# Shaping a nanobody against a Mycena barrel protein

A threonine on a surface helix lay at the heart of this binding site, with nonpolar side chains nearby and charged loops around them. The target was an RlpA-like double-psi beta-barrel domain-containing protein from Mycena, and the binder was a nanobody of 121 residues.

Target sequence: MQFKFLALLSAFVTVAVAQELEDSGHLFIPDGALGSCGNPVLDTDLAVALGPAHWSDAFCGQTIQVAVQGSPSETVSVVVQDECLTCLKNQILLTPAAFTALIGNSPNKTIPVIYNLPE

Starting nanobody: QVQLQESGGGLVQAGGSLRLSCAASGRTAPPFFMGWYRQAPGKERELVATIIIDGSTKYADSVRGRFTIARDNAKNTVYLQMNSLNPEDTAVYYCNAFVLDKELREGDFYWGQGTQVTVSS

All structures and outcomes described here were computed from a structural model, so they are plausible predictions that no measurement has confirmed. Residues are numbered sequentially along each chain, without an antibody numbering scheme. Each design was made from, and compared with, the best design so far, initially the starting nanobody.

## The target helix and its flanking loops

The first design made the replacement F32W in the binder's CDR1, where the phenylalanine rested against target loop residues D43 and T44 and helix residues P96, A97 and T100. Predicted affinity fell sharply. The nanobody could no longer be placed reliably on the target, perhaps because the larger indole did not fit between loop and helix.

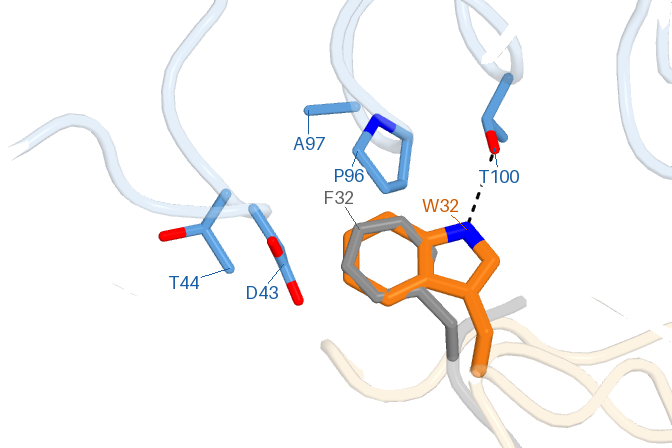
F32W beside target D43, T44, P96, A97 and T100, with the old side chain gray, the new one orange and target residues blue. Each close-up shows one of several predicted models, with close polar atoms joined by dashes; the text counts only contacts that most of the models share.

F109Y added a hydroxyl to a CDR3 ring that contacted target F99, I103, P107 and N108. This was computed to be unfavorable. The tyrosine kept I103 and P107 but lost the other two, and binder L47 lost its backbone hydrogen bond to target N105. A hydroxyl is costly to bury without a partner, and it may have displaced the ring on this largely nonpolar patch.

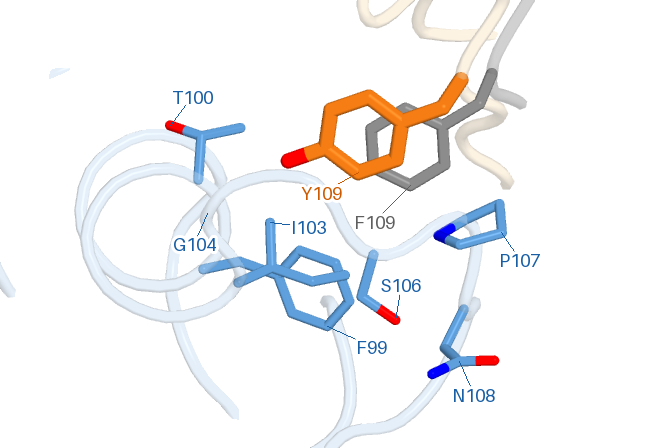
F109Y among target residues including F99, I103, P107 and N108.

In CDR2, I52S put a small polar residue in place of an isoleucine that only grazed target A97 and T100. The replacement was predicted to be strongly deleterious. Serine made no lasting contact, and binder K58 lost its hydrogen bond to the backbone of target A101. The isoleucine may have mattered mainly as a support for neighboring binder residues.

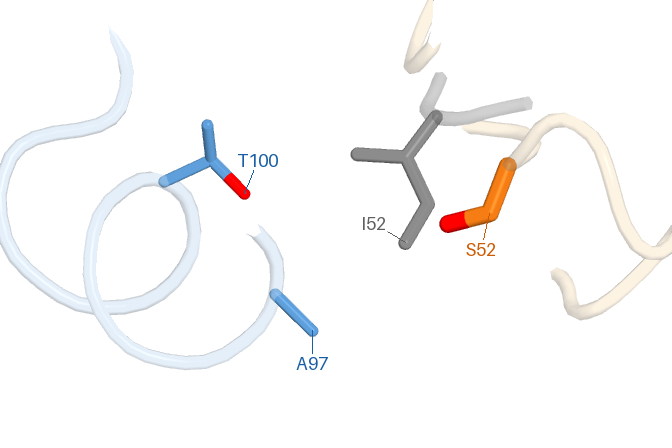
I52S near target A97 and T100.

F109G removed the binder side chain that lay against target F99, I103, P107 and N108. It was expected to reduce affinity. Glycine merely brushed P107, and binder Y37 and W111 both lost contact with that proline. Together with the tyrosine result, this suggested that the patch preferred a substantial, wholly nonpolar side chain.

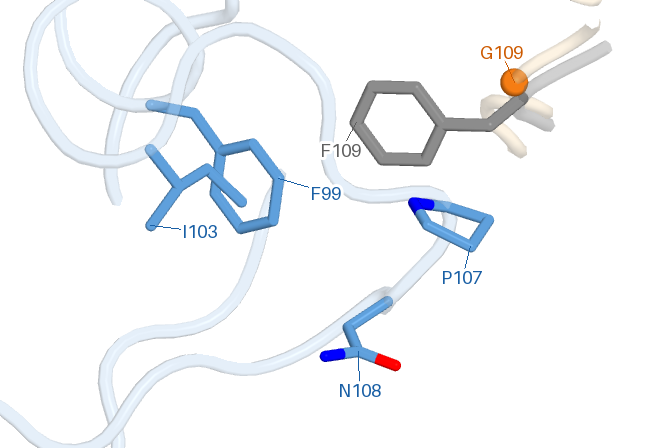
F109G with target F99, I103, P107 and N108.

Back in CDR1, F33N exchanged the ring resting on target T100 for a short amide. Predicted affinity dropped steeply, and no dependable binding arrangement emerged. Asparagine was probably too small and polar to cover the threonine's methyl group as the ring could.

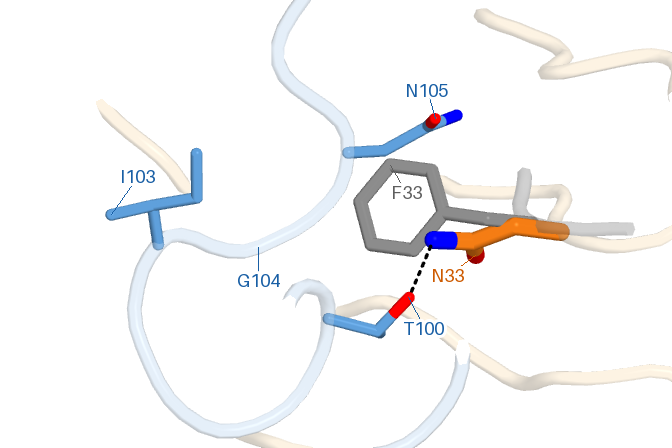
F33N with target T100, I103, G104 and N105.

E106P replaced a CDR3 glutamate that made only glancing contact with target L27 and I29. The design was computed to be highly unfavorable, and its position on the target was uncertain. With so little direct contact to lose, the likelier cause was the backbone: proline restricts its angles and removes an amide hydrogen, either of which could reshape the loop.

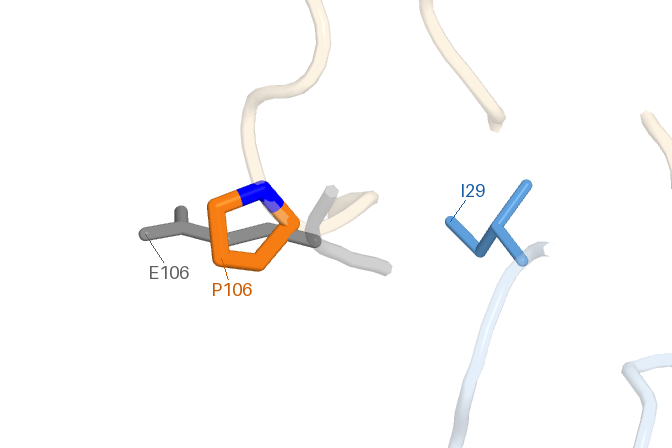
E106P overlaid on the earlier design's pose, beside target I29.

F33L offered an aliphatic side chain in place of the binder ring on target T100. Predicted affinity rose, and this became the best design so far. Leucine kept the T100 contact, while binder W111 gained one with target N105. Binder F32, Y37 and L47 lost interactions with target T100, P107 and N105, respectively. The same surrounding shifts had accompanied F109Y, so they did not explain the gain. Leucine may simply have fitted better while keeping the nonpolar character that asparagine lacked.

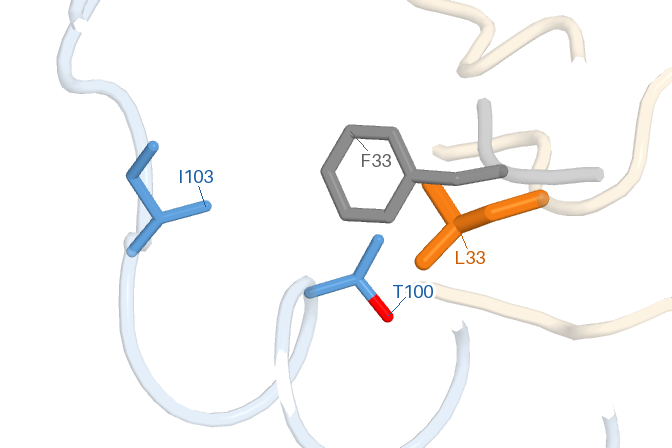
F33L beside target T100 and I103.

## The binder's loops across the site

With F33L carried forward, the next design added F32L+I53P+L100I. Binder F32 lay against target D43, T44, P96 and A97, binder I53 skimmed target T44, and binder L100 contacted target I29 and P96. The combination was predicted to be severely deleterious and gave no well-defined complex. Loss of the ring, a proline in CDR2 or the altered branching at position 100 could each have been responsible.

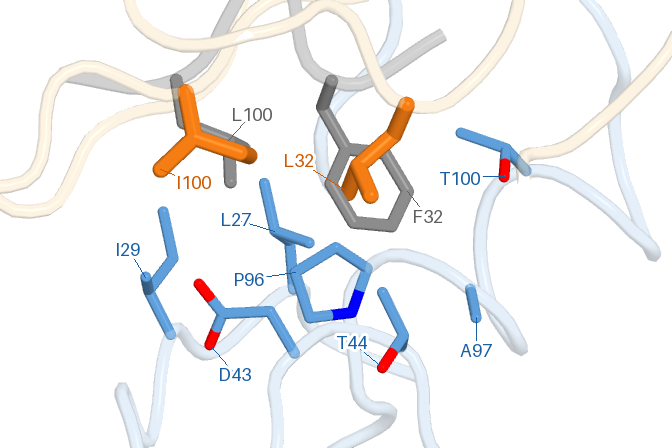
F32L and L100I among target residues including I29, D43, T44 and P96.

I53D+K102Y+G107R altered the charge of CDR2 and CDR3. Binder K102 had formed a salt bridge with target D31, whereas I53 lightly touched target T44 and G107 lightly touched target L27 and K109. A large fall in predicted affinity followed, with no reliable placement. Removing the salt bridge was one plausible cause. Another was repulsion, since the design put an acid near the loop bearing target D43 and a base near target K109.

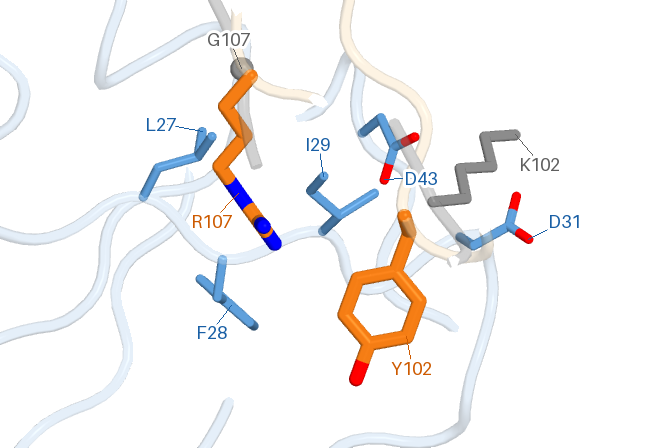
K102Y and G107R overlaid on the earlier design's pose, with target L27, F28, I29, D31 and D43.

D101P+R105S+G107S lay entirely within CDR3. Binder R105 had donated a hydrogen bond to the backbone of target I29, which D101 also grazed, and G107 sat at the edge of target L27 and K109. These replacements were expected to reduce affinity greatly. The model found no convincing complex, possibly because serine could not match the arginine's reach, or because adding a proline and removing a glycine changed the loop's shape.

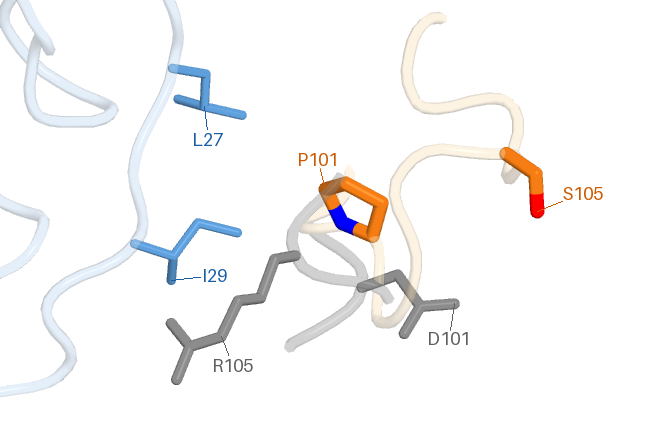
R105S and D101P overlaid on the earlier design's pose, near target L27 and I29.

In L33S+I53L+F98E, the outgoing binder L33 had contacted target T100, I53 had brushed target T44, and F98 had covered target L27, F99 and T100. The result was computed to be unfavorable. The nanobody shifted: its S33 and Y37 hydrogen-bonded to target N105, its E98 formed a salt bridge with target K109, and its L53 still only brushed T44. Meanwhile, binder F32 lost target T44 and A97. The new polar bonds apparently did not repay the loss of nonpolar packing on the helix, although no single replacement could be blamed.

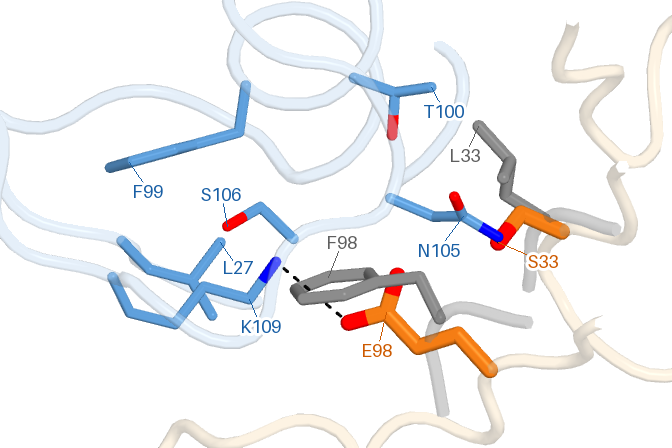
F98E and L33S with target L27, F99, T100, N105, S106 and K109.

## Around target T44 and P96, and the rim

D54N removed the charge from a CDR2 residue resting on target T44. It was predicted to be neutral and was not kept. Asparagine made the same contact, while binder Y37 lost its hydrogen bond to the backbone of target G104. The two side chains are similar in shape, and the T44 contact seemed not to depend on charge.

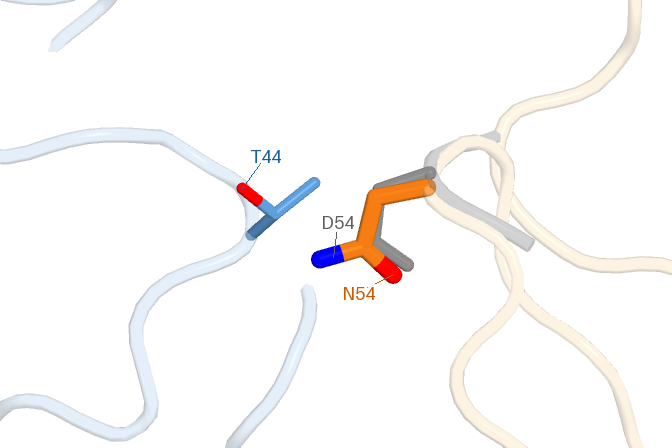
D54N beside target T44.

F32Y+D101E+R105I added a hydroxyl to the binder ring on target D43, T44, P96 and A97. It also lengthened the acid that skimmed target I29 and removed the arginine bonded to that residue's backbone. Predicted affinity fell a long way, and the binding geometry was unresolved. Crowding by the hydroxyl or loss of the hydrogen bond might have contributed, but their effects could not be separated.

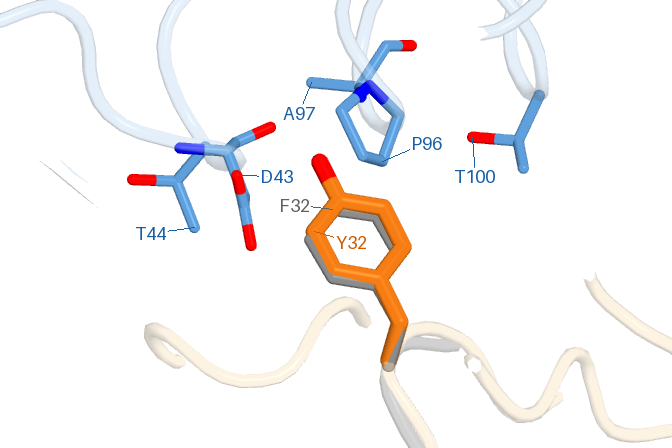
F32Y overlaid on the earlier design's pose, with target D43, T44, P96, A97 and T100.

F32Q, made alone, set a flexible amide where the binder ring had met target D43, T44, P96 and A97. It was computed to be very unfavorable, leaving no trustworthy arrangement. Proline rings often stack well against aromatic faces, and glutamine probably offered target P96 a poor substitute.

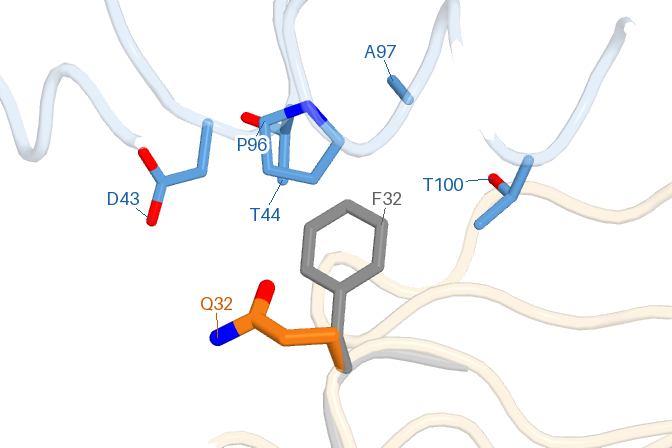
F32Q overlaid on the earlier design's pose, near target D43, T44, P96, A97 and T100.

L100W enlarged the CDR3 side chain that contacted target I29 and P96. The replacement was predicted to be strongly deleterious, and the nanobody had no settled position. Tryptophan is also hydrophobic, so the likely problem was its size and rigid shape in a space that accommodated leucine.

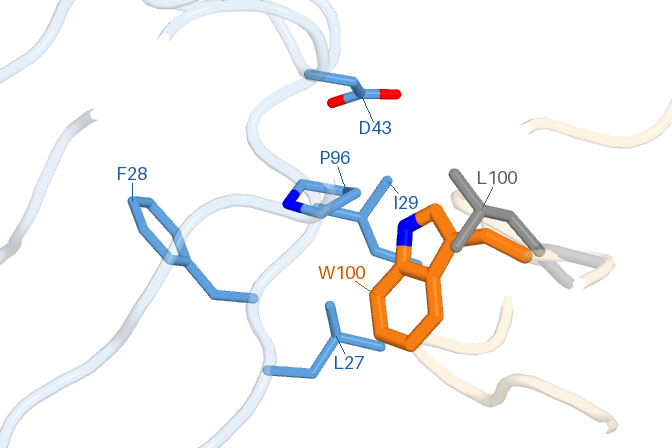
L100W overlaid on the earlier design's pose, with target L27, F28, I29, D43 and P96.

S56T added a methyl group to a CDR2 serine that had no persistent contact with the target. Predicted affinity was essentially unchanged, and the best design so far kept its serine. Threonine also stayed clear of the target, which probably explained the tolerance.

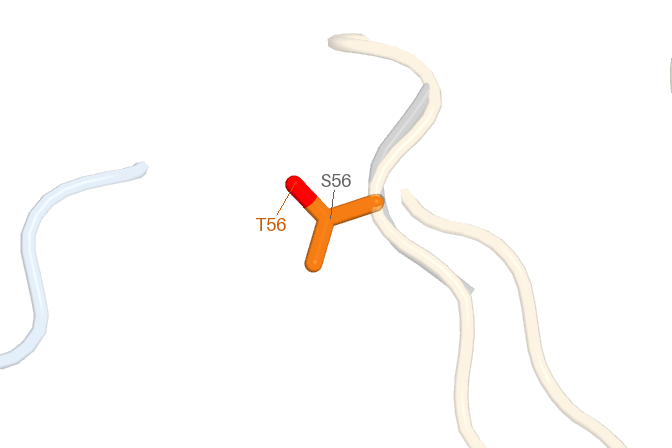
S56T, with no target residue close enough to be drawn.

F32G stripped away the binder side chain spanning target D43, T44, P96 and A97. This was expected to reduce affinity drastically, and no reliable complex was found. Glycine presumably left a gap and loosened CDR1. Larger, more polar and smaller residues had now each fared badly alone, suggesting a close match between phenylalanine and this surface.

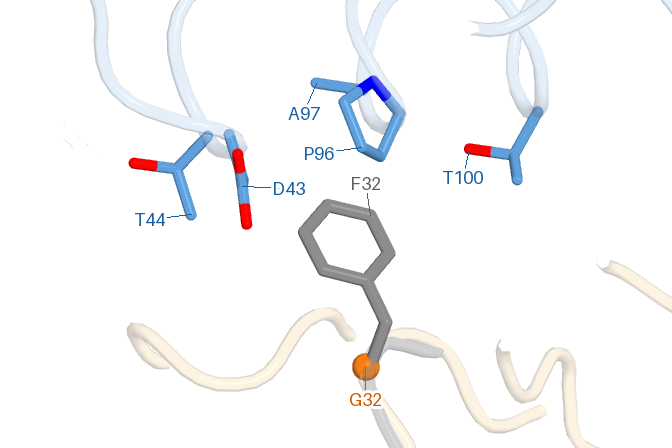
F32G overlaid on the earlier design's pose, beside target D43, T44, P96, A97 and T100.

A29G+D54N+L104R changed one residue in each CDR. Binder A29 and L104 had no stable target contacts, while D54 rested on target T44. The combination was predicted to be beneficial and became the best design so far. G29 and R104 likewise made no stable contact, and N54 stayed on T44. Binder K102 gained packing against target I29, while binder Y37 and R105 lost their hydrogen bonds to the backbones of target G104 and I29.

These contacts did not clearly explain the gain. Because D54N alone had been computed to be neutral, the benefit probably involved one or both of the other replacements, perhaps through loop shape or a positive charge near a target with acidic loops.

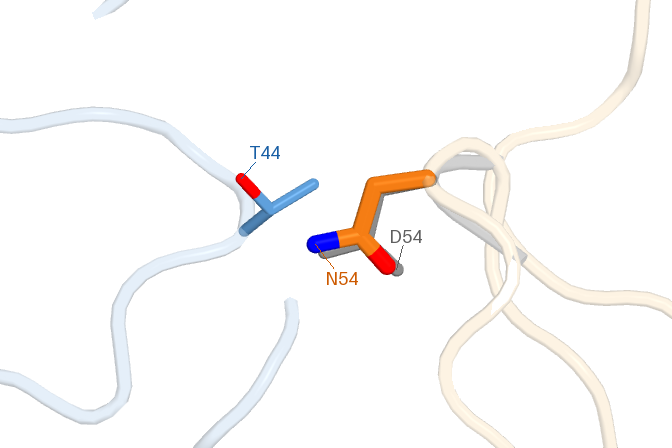
D54N, within the combined design, beside target T44.

## The interface as a whole

The best design overall carried A29G+F33L+D54N+L104R. Its predicted affinity was higher than that of the starting nanobody, and its interface was modelled with confidence.

Final nanobody: QVQLQESGGGLVQAGGSLRLSCAASGRTGPPFLMGWYRQAPGKERELVATIIINGSTKYADSVRGRFTIARDNAKNTVYLQMNSLNPEDTAVYYCNAFVLDKERREGDFYWGQGTQVTVSS

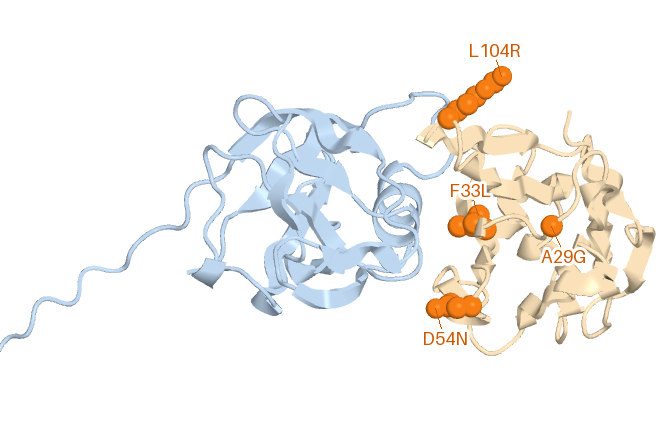
The whole final complex, with the target pale blue, the binder pale orange and the side chains that differ from the start as orange spheres.

The predictions favored closely fitted nonpolar side chains over the target helix. On the binder, that meant phenylalanine at 32 against target D43, T44, P96 and A97, leucine at 33 on target T100, and phenylalanine at 109 on target I103. Leucine was preferred to tryptophan at binder position 100, against target I29 and P96. Binder F98 covered target F99 and T100, although it was never changed alone. Isoleucine was favored over serine at binder position 52, and in the final complex it contacted target T44.

Around this core, the favored design kept complementary charges, pairing binder K102 with target D31 and D43, and binder D108 with target K109, though neither pairing was tested in isolation. Conservative replacements at binder positions 54 and 56 were tolerated. The predictions argued against extra bulk at 32 or 100, against polar residues or glycine in place of the core side chains, and against proline at 106. Other loop prolines appeared only in combinations, but those also fared badly enough to warrant caution.